# Minibinder substitutions against a MutT/nudix family protein

The target was a MutT/nudix family protein from *Luminiphilus syltensis*.

Target sequence: MLLALLMVGCTSMPPCHFSGKANAAPSAGCLVVAEQGVLLISSKNVGFGPPGGSVDPGESAQCGAERETWEEAGIEVVAGELSQRFDNGFHLYWCDPIDEQNATPKVLRAQEIDSAGWYSPHQFSDLAWRFPGQEKIIEQLIAERYPDRTEEIDNE

Starting binder sequence: DYITYRVRIRSRKDFGPRKAAWEAYLRRQPSILILSIEDDDPTTVTFTLVMRDRAFEEFLRWLRAQ

Here is the predicted structure of the unmutated complex.
């Protein structure tokens, strides 16, 4: 993998960055929140959602989440804590971009993925979601993740 | 370093064009995520936003200059 990182002009798969306690799941994906927005992909005839897919044999759910995020959106991430386990067994992990400032989504699997991009949560209701209601779950996960503060402003 | 800010803005009178100007400002900021806008009352709006402290300081500074 070090040799692949030295190859100029090649979109080689990065190594899995996760090194903690491995989880098992049939499928896994990443909830990536950055200054640019929330990372979403859209698939033909399927709709919008976080990047993710089937976990390979011998692969941890976390490494699967990282790999699928690279394959579908071209974003190198490190998987962290599990944000949500869905009823179908899908694991959604909090994932952080390795280089947030240069995190430009790219469609590497054009035969499967129509688009990859950053979206603001207030835009979610305008999108056709793969799983109806998933957008509300994601909004709640984001709203609960960070320390919160209430600011009262009198604007005369 | 991200914080979820619930920013409740109140006025004694109808906002008029001010709310649209605030929304336009927030939508232009790549460093600010808008989670929701709650404006059931023409004199109160609540923005739920995710951003870093510096971006919030800039927003407040801009808001005061309006």
């Amino acid at each position: 993998m070090l040799l692949a990182l030295l190859m100029v002009g090649c979109t080689s798969m990065p190594p899995c960055h996760f090194s903690g306690k491995a989880n098992a799941a049939p499928s896994a994906g990443c909830l990536v929140v950055a200054e640019q927005g929330v990372l979403l992909i859209s698939s033909k005839n399927v709709g919008f959602g976080p990047p993710g897919g089937s976990v390979d044999p011998g692969e941890s759910a976390q490494c699967g989440a990282e790999r699928e995020t690279w394959e579908e959106a071209g974003i190198e991430v490190v998987a962290g804590e599990l944000s949500q386990r869905f009823d179908n067994g899908f694991h959604l992990y909090w994932c952080d971009p390795i280089d947030e400032q240069n995190a430009t989504p790219k469609v590497l699997r054009a035969q499967e993925i129509d688009s990859a991009g950053w979206y603001s949560p207030h835009q979610f209701s305008d999108l056709a979601w793969r799983f109806p209601g998933q957008e509300k779950i994601i909004e709640q996960l984001i709203a609960e993740r960070y320390p919160d503060r209430t600011e009262e402003i009198d604007n005369e | 370093d991200y914080i979820t800010y619930r920013v409740r803005i109140r006025s004694r009178k109808d906002f008029g064009p001010r709310k649209a100007a605030w929304e336009a400002y927030l939508r232009r900021q790549p460093s600010i995520l808008i989670l929701s806008i709650e404006d059931d009352d023409p004199t109160t709006v609540t923005f739920t936003l995710v951003m870093r402290d510096r971006a919030f300081e800039e927003f407040l500074r801009w808001l005061r200059a309006q």

All structures and outcomes here were computed from predictions of the binding interface, not measured.

## The binder's first and second strands

Round 1 changed binder tyrosine 2 to leucine and threonine 43 to aspartate, both in loops. Tyr2 had rested against the target's Glu35 and Tyr146 and hydrogen-bonded to Glu100 and the Glu35 backbone, while Thr43 had no stable contact. Predicted affinity came out even with the parent, the best design so far, which was kept. Leu2 touched only Tyr146 and Asp43 gained no partner, suggesting that the tyrosine's hydrogen bonds were dispensable.

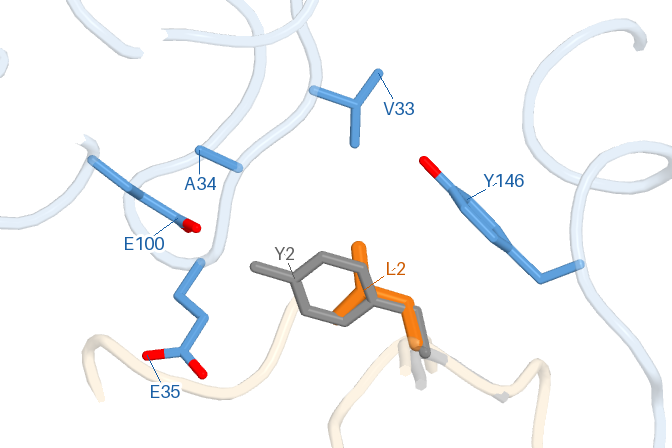
Tyrosine 2 to leucine near target Glu35, Glu100 and Tyr146, with the old side chain gray, the new one orange and target residues blue. Each close-up shows one of several predicted models, with close polar atoms joined by dashes; the text follows the consensus of the predictions, so the two can differ.

Round 2 changed leucine 35 to tyrosine in the binder's second strand. Leu35 had nestled among the target's Pro121, Ile142 and Ala143. The substitution greatly decreased predicted affinity and was dropped. Tyr35 left all three for target His122, which lost its hydrogen bond with binder Arg27. The ring was probably too large for this nonpolar patch.

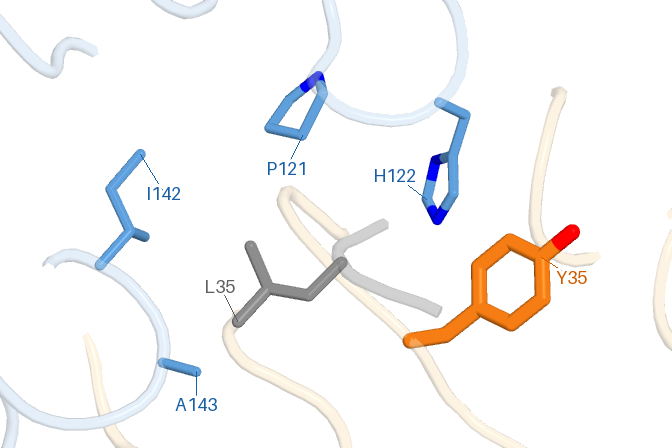
Leucine 35 to tyrosine, with target Pro121, His122, Ile142 and Ala143.

Round 3 changed threonine 4 to arginine in the binder's first strand. Thr4 had formed backbone hydrogen bonds with the target's Pro147 and Arg149 and touched Asp148. Predicted affinity went down, so the parent stayed. Arg4 kept the backbone bonds, formed a salt bridge with Asp148 and reached target Ala143, but binder Leu35 lost contact with target Ile142. The long side chain may have crowded that patch.

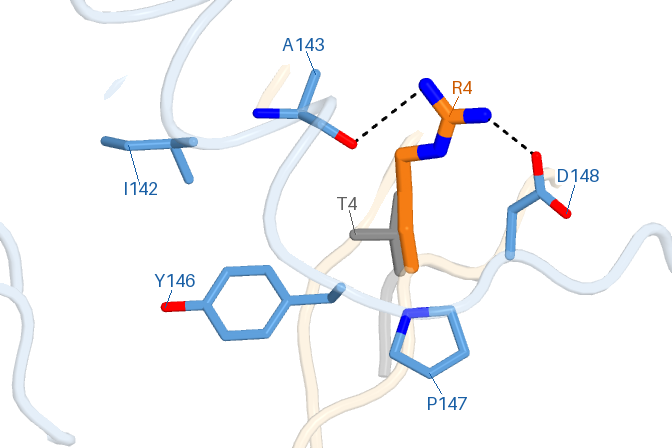
Threonine 4 to arginine, with target Ile142, Ala143, Pro147 and Asp148.

Round 4 changed leucine 33 to asparagine in the second strand, where the leucine had lain against target Gly37. The variant was predicted to bind no differently from the parent and was set aside. Asn33 touched target Pro121 and hydrogen-bonded to the Ala34 backbone, perhaps making up for the lost nonpolar contact.

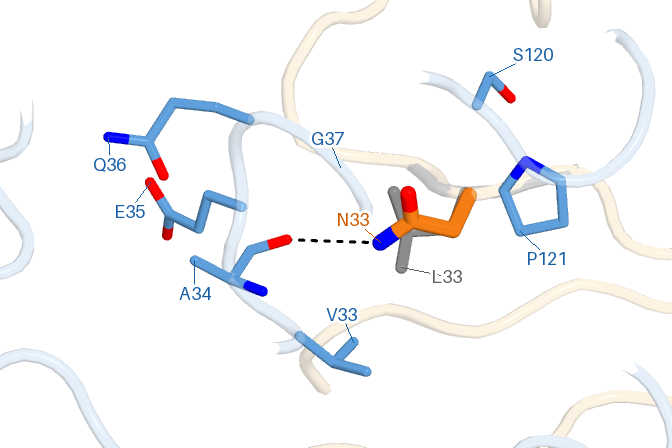
Leucine 33 to asparagine, with target Ala34, Gly37 and Pro121.

Round 5 changed arginine 8 to lysine in the first strand. Arg8 had paired its backbone with the target's Glu151 and Ile153 and leaned on Glu152. Modelled affinity came out level, and arginine stayed. Lys8 made the same contacts, as might be expected of another long, positive side chain beside a glutamate.

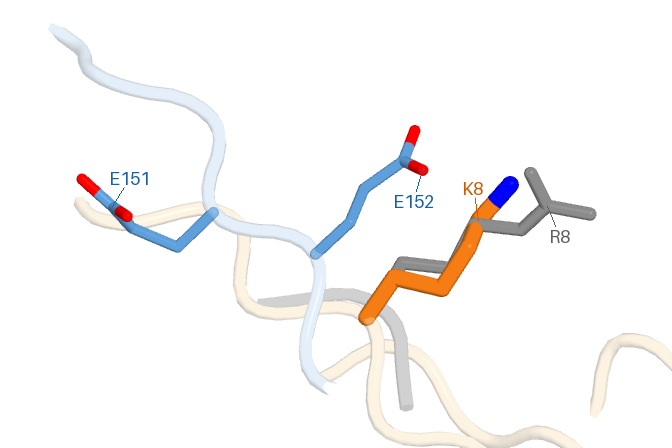
Arginine 8 to lysine, with target Glu151 and Glu152.

## Around the target's C-terminal strand

Round 6 changed phenylalanine 56 to leucine in the binder's second helix, where the ring had lain against target Glu151. The substitution sharply decreased predicted affinity and was discarded. Leu56 still touched Glu151, so the contacts did not explain the loss. The larger ring may have filled the space better or supported the binder's fold.

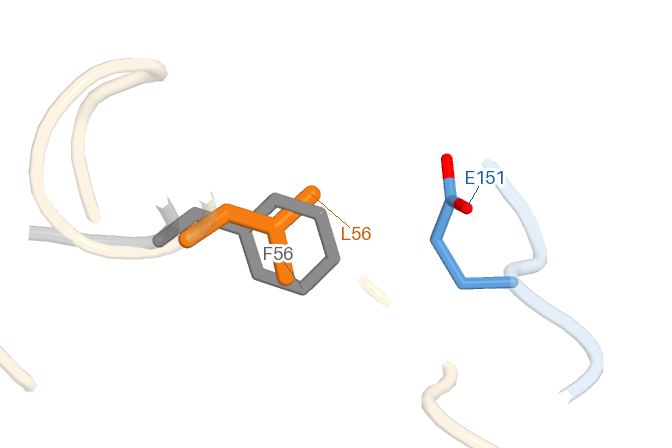
Phenylalanine 56 to leucine, with target Glu151.

Round 7 changed arginine 52 to glutamate and aspartate 53 to histidine at the start of that helix. Arg52 had formed salt bridges with the target's Glu35 and Glu100, and Asp53 with its Arg149. Predicted affinity held steady, and the parent was retained. Neither new residue kept a stable target contact. The bridges apparently contributed little, as is common where water competes for charged groups.

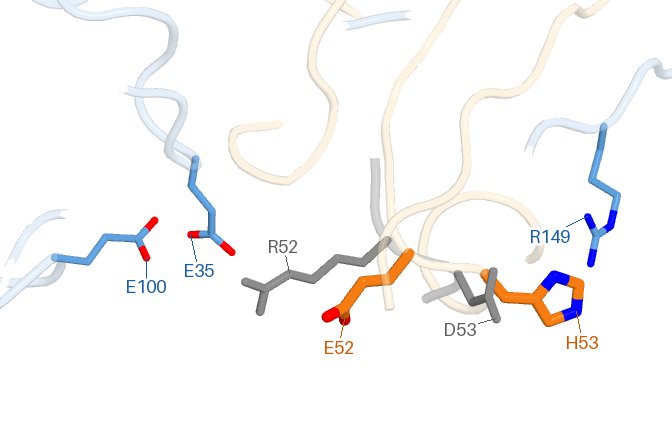
Arginine 52 to glutamate and aspartate 53 to histidine, with target Glu35, Glu100 and Arg149.

Round 8 changed tyrosine 5 to lysine in the first strand and arginine 18 to lysine in the first helix. Tyr5 had rested on target Arg149, and Arg18 had hydrogen-bonded to target Asn155. The variant was predicted to be a far weaker binder and was dropped. It could not be placed reliably on the target, so its contacts were unknown. Lys5 might have repelled Arg149, but the two substitutions were not separated.

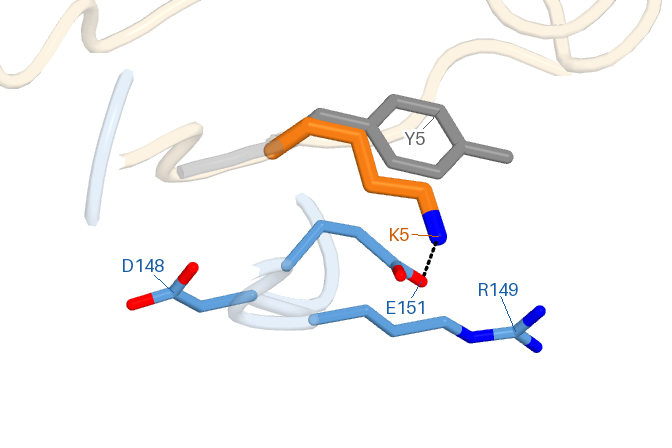
Tyrosine 5 to lysine, with target Asp148, Arg149 and Glu151.

Round 9 changed arginine 6 to histidine in the first strand and serine 31 to glycine in the loop before the second. Arg6 had paired its backbone with the target's Arg149 and Glu151, while Ser31 only grazed target Glu35. Predicted affinity came out ahead, and this variant became the parent. His6 kept the pairing and added contact with target Asp148, and Gly31 formed a backbone hydrogen bond with Glu35. Glycine's flexibility may have let the loop approach, though either substitution could have supplied the gain.

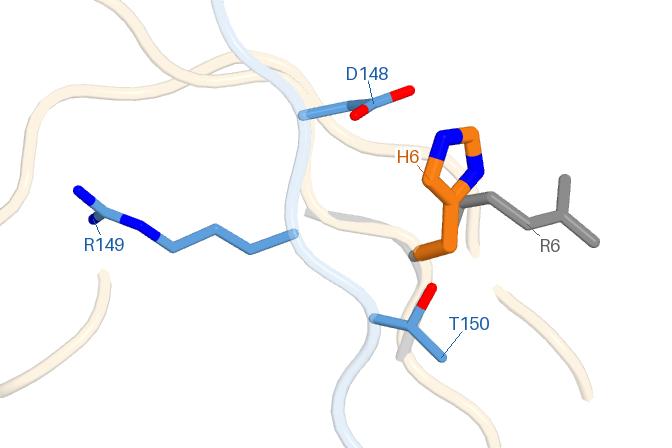
Arginine 6 to histidine, with target Asp148, Arg149 and Thr150.

## Near the target's Glu35 and Pro121

Round 10 changed binder tyrosine 5 to phenylalanine and leucine 35 to glutamine. Tyr5 had touched target Arg149, and Leu35 the patch of Pro121, Ile142 and Ala143. Together they decreased predicted affinity and were not kept. Phe5 spread across target Arg149, Thr150 and Glu151. Gln35 hydrogen-bonded to the backbones of target His122 and Glu139 but lost Ile142, and binder Gly31 lost its backbone bond. A polar amide on a nonpolar patch was a plausible cause, though it was not tested alone.

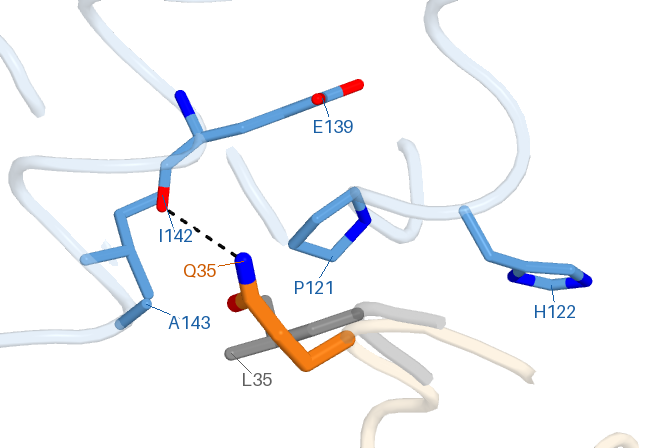
Leucine 35 to glutamine, with target Pro121, His122, Glu139, Ile142 and Ala143.

Round 11 changed binder tyrosine 2 to phenylalanine. In this parent, Tyr2 touched target Tyr146 and hydrogen-bonded to Glu100 and the Glu35 backbone. Predicted affinity went up, and the variant became the parent. Phe2 gave up those bonds and settled against the target's Val33, Ala34, Glu35 and Tyr146. Losing the hydroxyl probably let the ring sit more snugly, covering surface that the smaller leucine of round 1 had not reached.

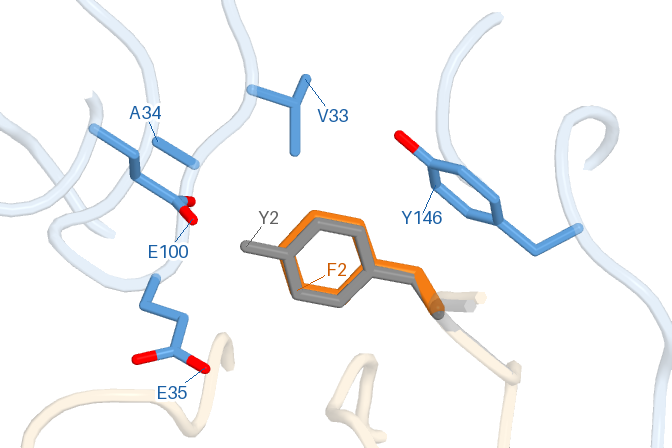
Tyrosine 2 to phenylalanine, with target Val33, Ala34, Glu35, Glu100 and Tyr146.

Round 12 changed isoleucine 34 to leucine in the second strand and leucine 60 to alanine in the second helix. Ile34 had lain against target His122, with backbone hydrogen bonds to it and Ser120, while Leu60 had touched target Ile153. The variant was predicted to be a weaker binder and was dropped. Leu34 kept His122 but lost Ser120, Ala60 scarcely reached Ile153, and binder Ile9 lost Ile153 too. Thinner nonpolar cover there or a shifted second strand could each have been responsible.

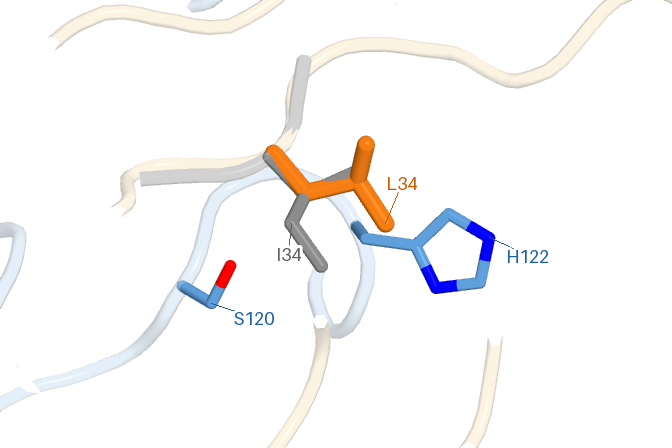
Isoleucine 34 to leucine, with target Ser120 and His122.

Round 13 changed binder leucine 33 to phenylalanine. Leu33 now touched the target's Gly37 and Pro121. Computed affinity came out even, so leucine stayed. Phe33 touched the same residues, while neighboring Ile34 lost its backbone bonds to the target and small contacts formed elsewhere. Taken with round 4, this suggested a position tolerant of different sizes and polarities.

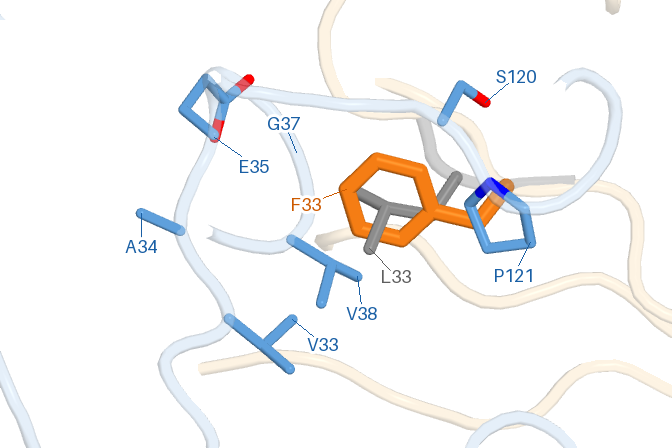
Leucine 33 to phenylalanine, with target Gly37 and Pro121.

## The binder's helices and N-terminal segment

Round 14 changed alanine 20 to arginine in the first helix, where alanine had no stable target contact. The substitution did not alter predicted affinity and was not adopted. Arg20 found no partner either, presumably being too far from the target.

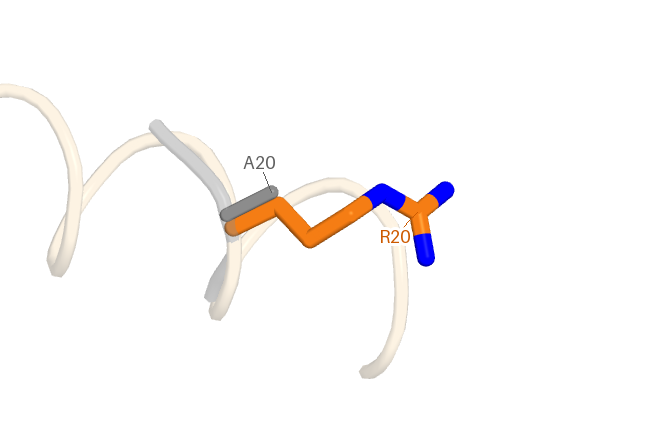
Alanine 20 to arginine, with no target residue close enough to draw.

Round 15 changed aspartate 1 to methionine at the binder's N-terminus, which had no lasting contact with the target. Modelled affinity held steady, and the parent stayed. Met1 also remained free, so its nonpolar side chain apparently had nothing to cover.

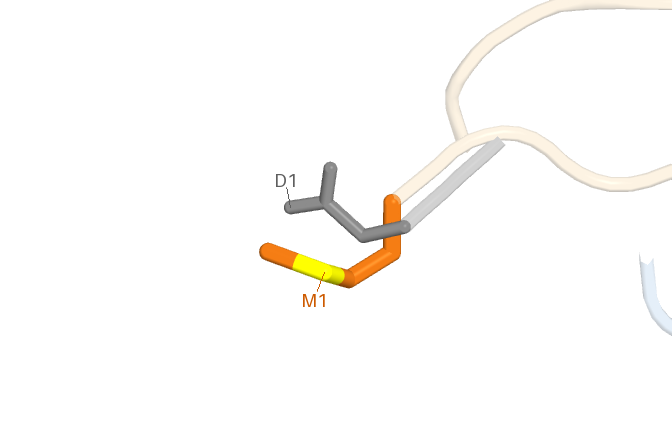
Aspartate 1 to methionine, with no target residue nearby.

Round 16 changed arginine 61 to alanine in the second helix. Arg61 had not engaged the target consistently. The variant was predicted to bind much like the parent and was set aside. Ala61 made no stable contact either, suggesting that this charge lay outside the interface.

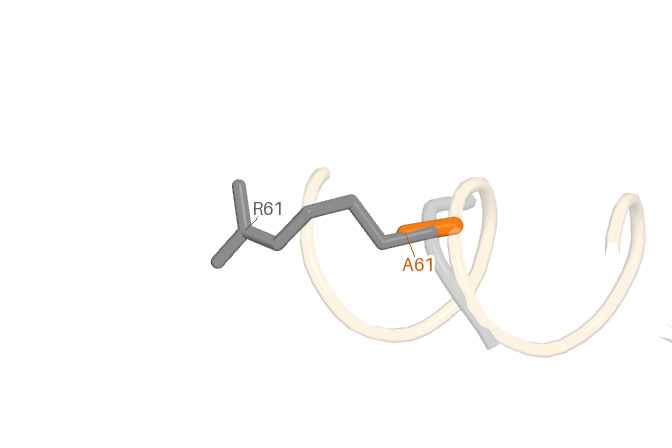
Arginine 61 to alanine, with no target residue in range.

Round 17 again changed binder threonine 4 to arginine. In this parent, Thr4 made only its backbone bonds with the target's Pro147 and Arg149. Predicted affinity came out even, and threonine was retained. As in round 3, Arg4 reached target Ala143 and formed a salt bridge with Asp148, while binder Leu35 lost target Ile142. Gain and loss may have balanced here, though the contacts did not clearly explain why the two parents responded differently.

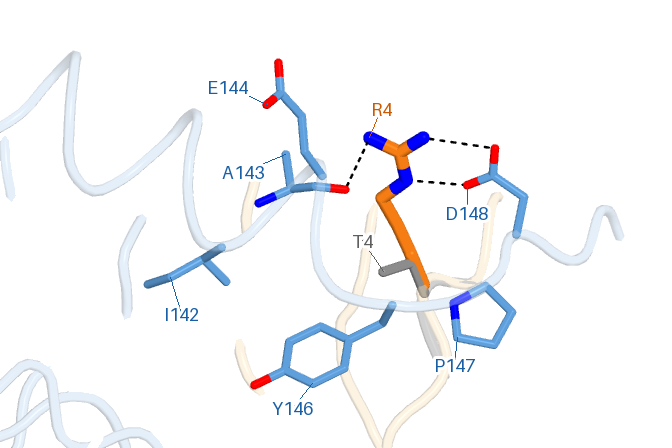
Threonine 4 to arginine, with target Ile142, Ala143, Pro147 and Asp148.

Round 18 changed arginine 12 to serine in the loop after the first strand. Arg12 had formed salt bridges with the target's Asp154 and Glu156. The substitution left predicted affinity about the same and was not kept. Ser12 only brushed Glu156, so these bridges at the chain's end probably added little.

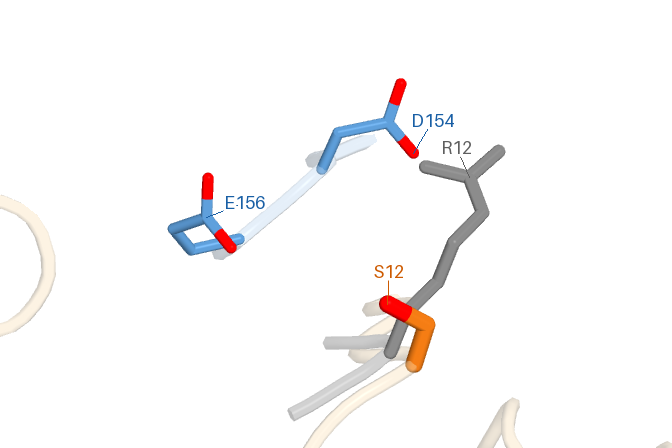
Arginine 12 to serine, with target Asp154 and Glu156.

## The whole interface

The best design came from round 11 and carried arginine 6 to histidine, serine 31 to glycine and tyrosine 2 to phenylalanine. It was predicted to bind far better than the starting design, with a confidently modelled interface.

Final binder sequence: DFITYHVRIRSRKDFGPRKAAWEAYLRRQPGILILSIEDDDPTTVTFTLVMRDRAFEEFLRWLRAQ

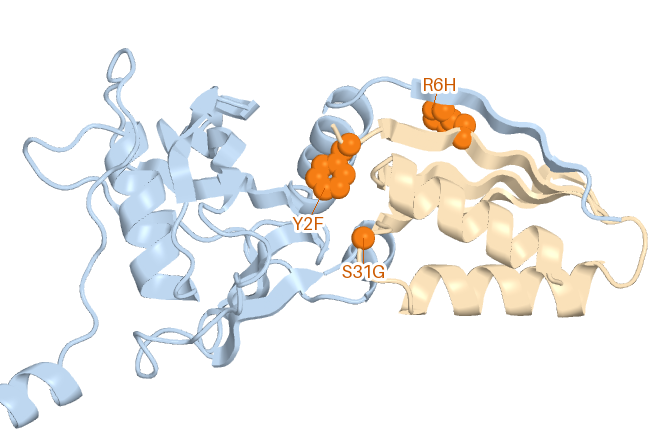
The final complex, with the target pale blue, the binder pale orange and side chains that differ from the start as orange spheres.

The predictions favored a binder whose first strand paired, through the backbones of residues 4, 6, 8 and 10, with the target from Pro147 to Asn155. Around that pairing, they favored well-fitted nonpolar side chains: phenylalanine at 2 against target Val33, Ala34 and Tyr146, leucine at 35 on target Pro121, Ile142 and Ala143, and phenylalanine at 56 over target Glu151. His6 and Gly31 were favored as a pair. Evidence for keeping binder Tyr5, Arg18, Ile34 and Leu60 was less direct, since each was changed only alongside another residue.

The predictions argued against a bulky ring at binder position 35, probably a polar side chain there too, and shrinking Phe56 to leucine. Position 33 was permissive. Salt bridges counted for little: adding one at position 4 never helped, and removing those at 12, 52 and 53 left predicted affinity about the same.